Biochemist: This site mixes greasy helical surfaces with acidic side chains, so a binder must cover hydrocarbon without stranding charges away from water. The target is an addiction module antidote protein from Alphaproteobacteria, and the binder is a nanobody, numbered sequentially along its chain.

Target: MQSSELIHQLTDQPLVRDLSVEAAQAVLALRYCILCRRGERDPMPELERRWGNILAARRYRLVVEAIGHMWPEPFAVAPPCCPRVSFDEALLAAIVGAASRRDRVHFDWLTAEMLGSDAREMLFVALENFIRARAPRRV

Starting nanobody: QVQLQESGGGLVQPGGSLRLSCAASGSIFGLSVDGWYRQAPGKQRELVAAIIAGELTLYADSVKGRFTISRDNAKNTVYLQMNSLKPEDTAVYYCTAIRYRSREAYWGQGTQVTVSS

The predicted pose of the binder on its target:
Amino acid sequence: MQSSELIHQLTDQPLVRDLSVEAAQAVLALRYCILCRRGERDPMPELERRWGNILAARRYRLVVEAIGHMWPEPFAVAPPCCPRVSFDEALLAAIVGAASRRDRVHFDWLTAEMLGSDAREMLFVALENFIRARAPRRV
Amino acid sequence: QVQLQESGGGLVQPGGSLRLSCAASGSIFGLSVDGWYRQAPGKQRELVAAIIAGELTLYADSVKGRFTISRDNAKNTVYLQMNSLKPEDTAVYYCTAIRYRSREAYWGQGTQVTVSS
């Protein structure tokens, strides 16, 4: 097997089902938001359904808007039904995980190549607000 | 230029343990997908484990529960902890990294792991 084939294999291995529930929900919701934007549809009803919480849905949209505004290149997502995660989606999953643990050091490592310090602070705060609003509704 | 150097291979008895290390050198630190592949004589090279962005881990079914991949971001080093080793784990183990921004891939030279009585 040639080196290039092995590299493709590595990048094609991540599956949505291998993500934590929280990360998978964030990745799948991003795919939906992008689909809605292309079709000029309001994503809010589905986002609210996903988390059972309109505040969490609103805060998630702010995260998506922050990424779309601040990321240096278009954020690549897989089609909604695709069982695999893209490299960018895997990074979103990692960022959500770091923010969930309040691990700012790891968050900075994940984002420093793409975002300056002010943008990293804005994104981290947006993620913390979303994660706090996402708390299970029956707890 | 990033270069990868494996270490920690050797001879071990069945049921034993080894810890492989893959240190990245050069002037570039960065977000990556890191992986371990292995190649036994006469076999194709196969993925053993991967860690994406220092967090998301993936394992081949044959090693799940026995091997653990991890990354120390400060040292720019990836580890593969191999427990409950079997003769079937005998292979040359290669580390690889794919940089997030550039999508460039790097390979180590390989380290031999031999599991036998």

Structural biologist: The structures and binding outcomes are all computed, not measured. Each candidate is built on the best design so far, the incumbent, and compared with it.

Biochemist: What is the binding consequence of Val33Ile with Ile98Phe?

Structural biologist: Reduced predicted binding, so the starting design stays. Binder Ile33 keeps valine's contacts with target Leu10 and Phe87. In the CDR3 loop, Ile98 touches target Ile7 and Leu10, whereas Phe98 reaches only Ile7. The ring may fit poorly, though neither replacement is isolated.

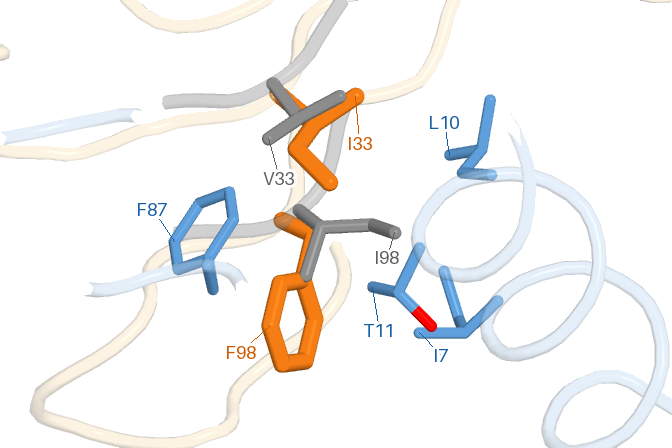
Ile98Phe and Val33Ile, with old side chains gray, new ones orange, and target Ile7, Leu10, Thr11 and Phe87 blue. Here and below, any dashes link polar atoms that lie close in one sampled model; the discussion ignores those that don't recur across predictions.

Biochemist: How do Gly35Val and Tyr100Arg affect affinity?

Structural biologist: Predicted affinity decreases sharply. Binder Gly35 grazes target Leu10, while Tyr100 nestles among target Phe87, Leu91 and Met114 and hydrogen-bonds to Asp88. Losing that ring could be costly, but the candidate cannot be placed reliably, so its contacts are unknown.

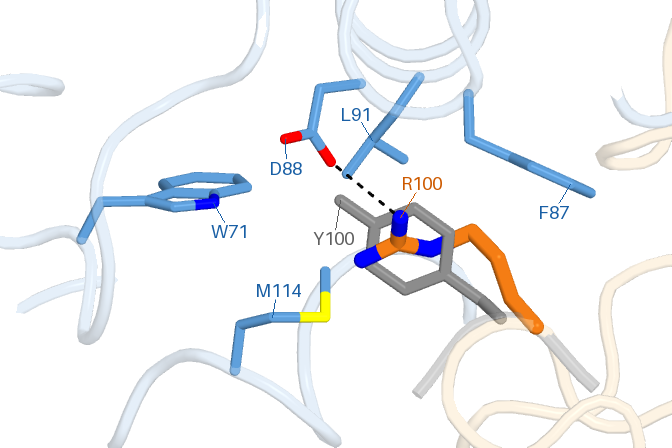
Tyr100Arg with target Trp71, Phe87, Asp88, Leu91 and Met114.

Biochemist: Do Ser32Thr, Asp34Glu and Leu58Asn make a stronger or weaker binder?

Structural biologist: A stronger one in the prediction, and the new incumbent. In CDR1, Ser32 only skims target Trp109, but Thr32 rests against it and Leu110. Glu34 also reaches that tryptophan, where aspartate has no steady contact. In CDR2, Asn58 keeps target Gln13 but loses Pro14. The added methyl and longer acid plausibly cover the indole better, though credit belongs to the set.

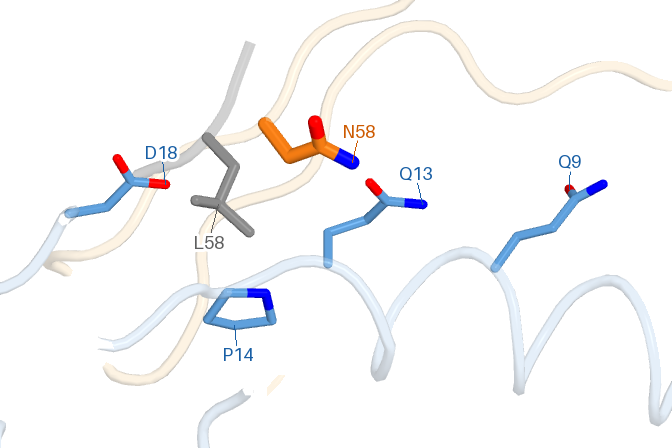
Leu58Asn with target Gln9, Gln13, Pro14 and Asp18.

Biochemist: What's the outcome of Phe29Ser with Asn58Leu?

Structural biologist: A reduction in modelled binding. Binder Phe29 lies against target Asp108, Trp109 and Ala112, which serine scarcely reaches. Leu58 adds target Leu10 and Pro14 to the Gln13 contact, apparently too little to offset the missing ring.

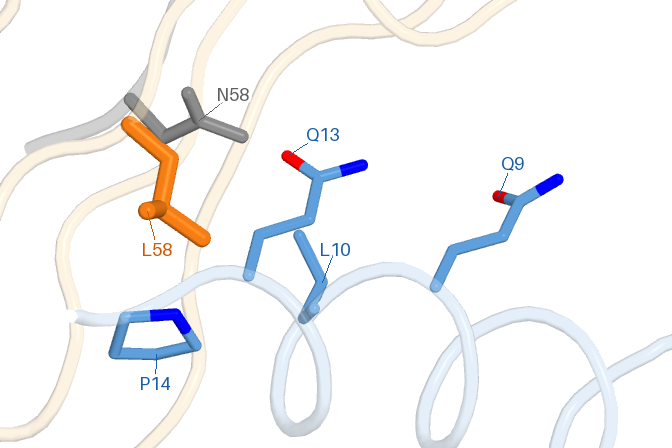
Asn58Leu with target Gln9, Leu10, Gln13 and Pro14.

Biochemist: Summarise the consequence of Leu56Phe, Arg99Thr and Tyr100Asp.

Structural biologist: Greatly reduced predicted binding. Binder Phe56 trades target Ala90 for Ala93, and Thr99 loses arginine's salt bridge to target Glu113. Of tyrosine's partners, Asp100 retains only target Phe87. Removing a positive charge and adding a negative one probably suits this acidic region badly.

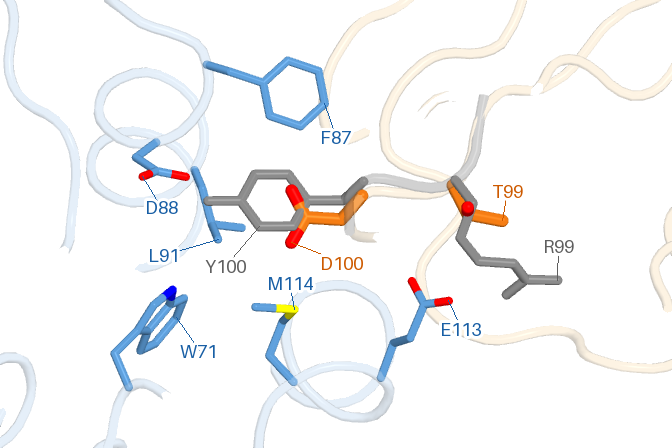
Tyr100Asp and Arg99Thr with target Phe87, Asp88, Leu91, Glu113 and Met114.

Biochemist: Evaluate the effect of Leu31Ala with Arg101Lys.

Structural biologist: Computed affinity decreases. Binder position 31 goes from brushing target Trp109 to touching Leu110, and position 101 moves from target Pro72 to Glu113, bonding to its backbone. Those contacts hardly explain the decline. The cost may lie nearby, where binder Ile28 loses its backbone hydrogen bond to target Trp109.

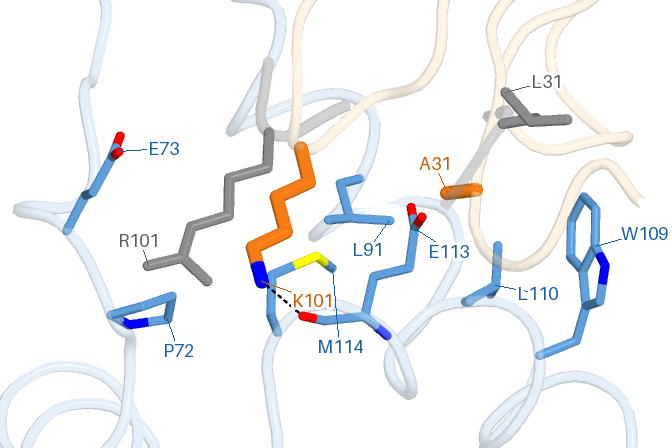
Arg101Lys and Leu31Ala with target Pro72, Glu73, Trp109, Leu110 and Glu113.

Biochemist: Is the candidate with Phe29Tyr and Leu56Phe stronger or weaker?

Structural biologist: A stronger binder, as modelled, and both replacements carry forward. Binder Tyr29 keeps the ring contacts with target Asp108, Trp109 and Ala112. Phe56 retains target Pro14, Leu19 and Ala90 and adds Ala93. A broad ring may suit a patch where small alanines leave room, although the new tyrosine could also contribute.

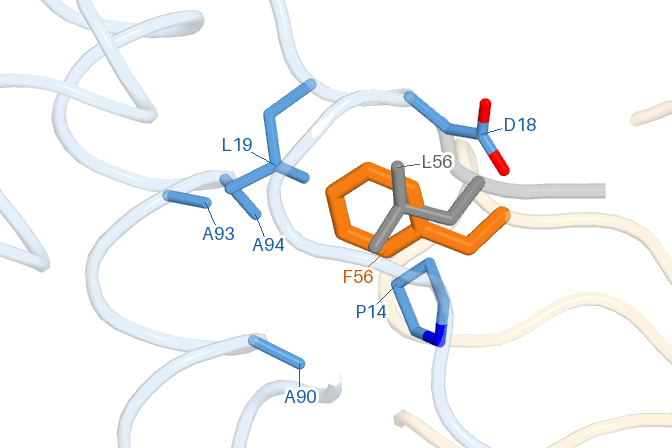
Leu56Phe with target Pro14, Leu19, Ala90 and Ala93.

Biochemist: What comes of Leu31Arg, Val33Gly and Arg103Ile?

Structural biologist: A reduction in expected binding. Binder Arg31 swaps leucine's faint touch on target Trp109 for Met114 and a salt bridge to Glu73. However, Gly33 largely abandons target Leu10, Thr11 and Phe87, and Ile103 loses arginine's contact with that phenylalanine. The new charge pair seemingly cannot repay the lost packing.

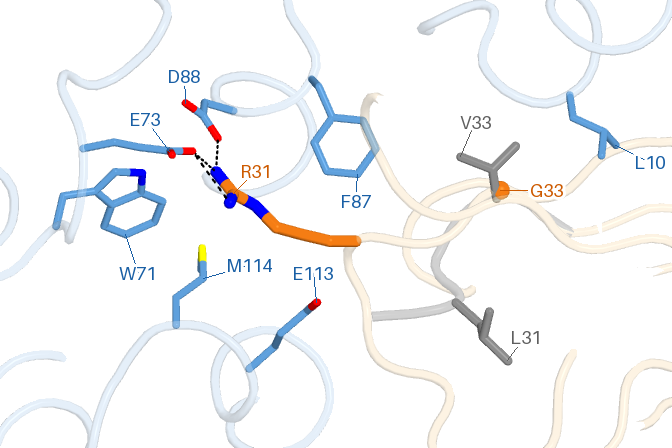
Leu31Arg and Val33Gly, with the old binder laid onto the new pose, beside target Leu10, Glu73, Phe87 and Met114.

Biochemist: What do Ala50Phe and Phe56Ile do to binding?

Structural biologist: They reduce it in the prediction. Binder Phe50 touches only target Leu10, as alanine already does. Ile56 keeps target Leu19 and Ala90 but loses Pro14 and Ala93, suggesting that a branched chain spans this patch less well than a ring.

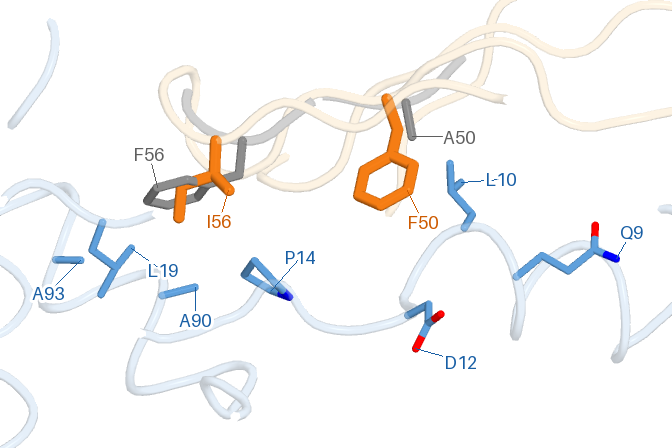
Phe56Ile and Ala50Phe with target Leu10, Pro14, Leu19, Ala90 and Ala93.

Biochemist: How does affinity respond to Glu55Asp with Tyr100Ile?

Structural biologist: Predicted affinity falls steeply. The shorter Asp55 loses the salt bridge to the target's Arg101 and only grazes its Ala94. Binder Ile100 keeps target Phe87 but gives up Leu91, Met114 and the Asp88 hydrogen bond. Hydrophobicity alone may be insufficient there, though either replacement could be responsible.

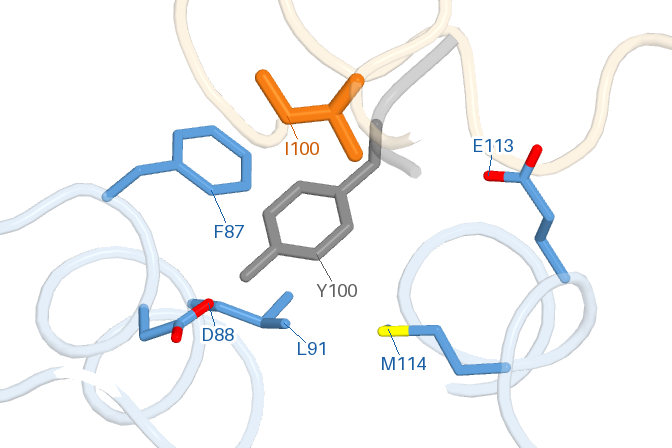
Tyr100Ile with target Phe87, Asp88, Leu91, Glu113 and Met114.

Biochemist: Which describes Phe56Lys with Tyr100Glu, stronger or weaker?

Structural biologist: Far weaker, by prediction, with no dependable bound arrangement to inspect. Both binder rings normally cover nonpolar groups, around target Leu19 and Leu91 respectively. I infer that charged side chains would pay heavily to shed water in those places.

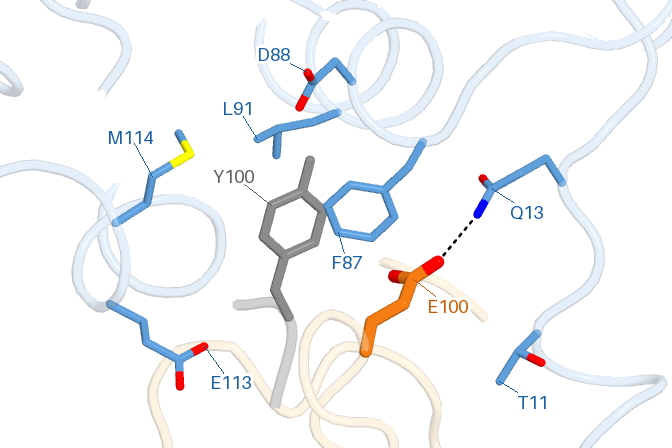
Tyr100Glu with target Phe87, Asp88, Leu91, Glu113 and Met114.

Biochemist: What's the binding outcome of Gly30Phe with Tyr100Lys?

Structural biologist: A large predicted reduction. Binder Phe30 meets target Ala112 and Glu113 but loses glycine's backbone hydrogen bond with Trp109. Lys100 forms salt bridges to target Glu73 and Asp88 while surrendering Leu91 and Met114. Other CDR1 contacts slip too, so matching charges appears to be insufficient compensation.

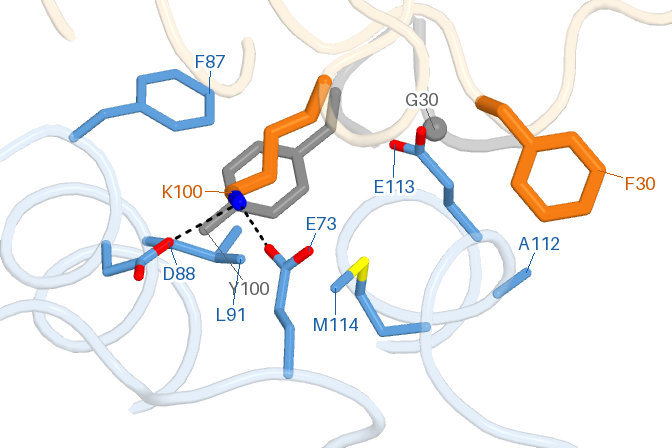
Tyr100Lys and Gly30Phe with target Glu73, Phe87, Asp88, Ala112 and Glu113.

Biochemist: Summarise the consequence of Gly54Leu and Arg101Tyr in the binder.

Structural biologist: Essentially unaltered predicted binding, so the incumbent stays. Binder Leu54 settles against target His106, Trp109 and Leu110, where glycine makes little contact. Tyr101 exchanges a salt bridge to target Glu73 for hydrogen bonds to Trp71 and Asp88. Meanwhile, binder Glu55 loses its bridge to the target's Arg101. Gains and losses may cancel.

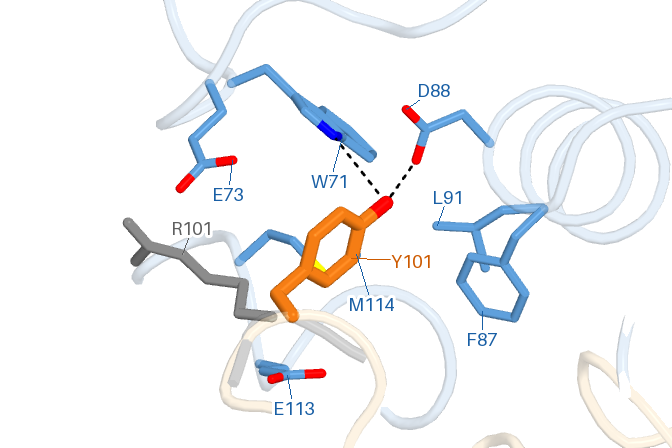
Binder Arg101Tyr with target Trp71, Glu73, Phe87, Asp88 and Glu113.

Biochemist: Evaluate the effect of Gly30Ser with Val33Ile.

Structural biologist: Computed affinity increases, and this becomes the incumbent. Binder Ser30 preserves glycine's backbone bond and adds hydrogen bonds to the target backbone at Trp109, Leu110, Ala112 and Glu113. A small hydroxyl is well suited to exposed peptide groups near a helix end. Ile33 keeps target Leu10 and Phe87 but loses Thr11. Serine looks the likelier contributor, although no candidate isolates it.

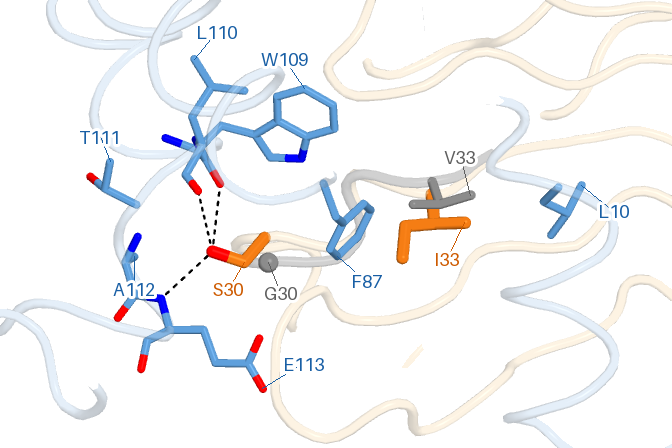
Gly30Ser and Val33Ile with target Leu10, Phe87, Trp109, Leu110, Ala112 and Glu113.

Biochemist: Do Arg99Asp and Ser102Gln give a stronger or weaker binder?

Structural biologist: A much weaker one, as modelled. Binder Arg99 leans on target Glu113 and binder Ser102 hydrogen-bonds to it, but neither replacement holds a steady contact. Aspartate may be repelled by the glutamate, and glutamine may be too long to reproduce serine's geometry.

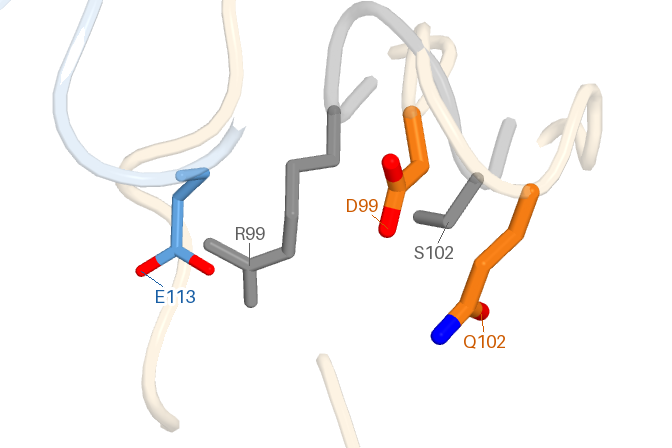
Ser102Gln and Arg99Asp with target Glu113.

Biochemist: What's the outcome of Ile28Phe with Glu55Arg?

Structural biologist: A reduction in predicted binding. Binder Phe28 loses the backbone hydrogen bond to target Trp109. Position 55 gives up target Ala94 and brings a positive charge close to the target's Arg101, which probably adds repulsion.

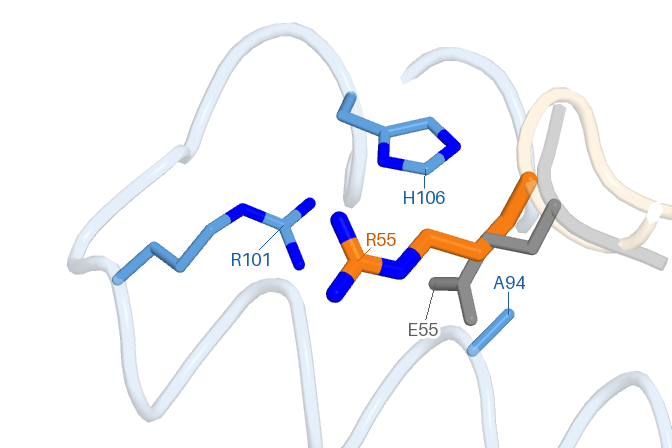
Glu55Arg with target Ala94, Arg101 and His106.

Biochemist: What is the consequence of Arg99Leu with Ser102Ile?

Structural biologist: Greatly reduced computed binding. Binder Leu99 still touches target Glu113, but Ile102 loses serine's hydrogen bonds to it. Binder Ile28 and Ser30 also lose backbone bonds to target Trp109. No acid is introduced here, so the loss of polar partners for the glutamate could explain both candidates that change this pair.

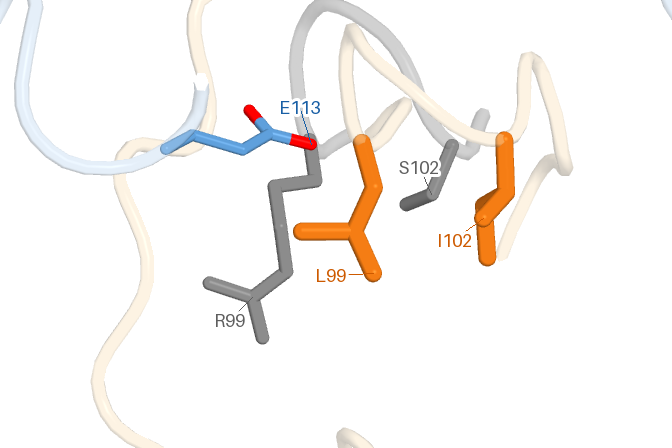
Arg99Leu and Ser102Ile with target Glu113.

Biochemist: Which design is best overall?

Structural biologist: The incumbent carrying Phe29Tyr, Gly30Ser, Ser32Thr, Val33Ile, Asp34Glu, Leu56Phe and Leu58Asn. Its predicted binding is far better than the starting design's, and its interface is confidently modelled.

Final nanobody: QVQLQESGGGLVQPGGSLRLSCAASGSIYSLTIEGWYRQAPGKQRELVAAIIAGEFTNYADSVKGRFTISRDNAKNTVYLQMNSLKPEDTAVYYCTAIRYRSREAYWGQGTQVTVSS

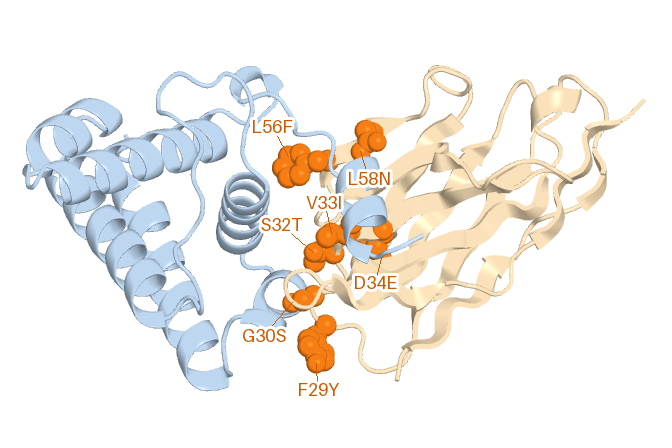
The whole final complex, with the target pale blue, the binder pale orange and side chains that differ from the start as orange spheres.

Biochemist: What does this target want from a binder?

Structural biologist: The predictions favor nonpolar coverage edged with well-placed hydrogen bonds, though grouped replacements leave each preference an inference. In CDR3, they favor Tyr100, whose ring meets target Phe87, Leu91 and Met114 while its hydroxyl can satisfy Asp88. Every candidate replacing it fares far worse. Binder Arg99 and Ser102 suit target Glu113, while binder position 101 appears to accept arginine or tyrosine.

In CDR1, they favor an aromatic residue at 29, serine at 30 for the target backbone, and threonine at 32 with glutamate at 34 against target Trp109. Branched hydrophobic residues at binder 33 and 98, helped by framework Tyr37 and Leu47, cover the target helix bearing Leu6, Ile7 and Leu10. In CDR2, they favor phenylalanine at 56 for the patch around target Leu19, and glutamate at 55 near the target's Arg101.

They argue against stripping away the side-chain bulk at binder 29 or 33, putting like charges together, making the partners of target Glu113 at binder 99 and 102 greasy, or trading close packing for a salt bridge.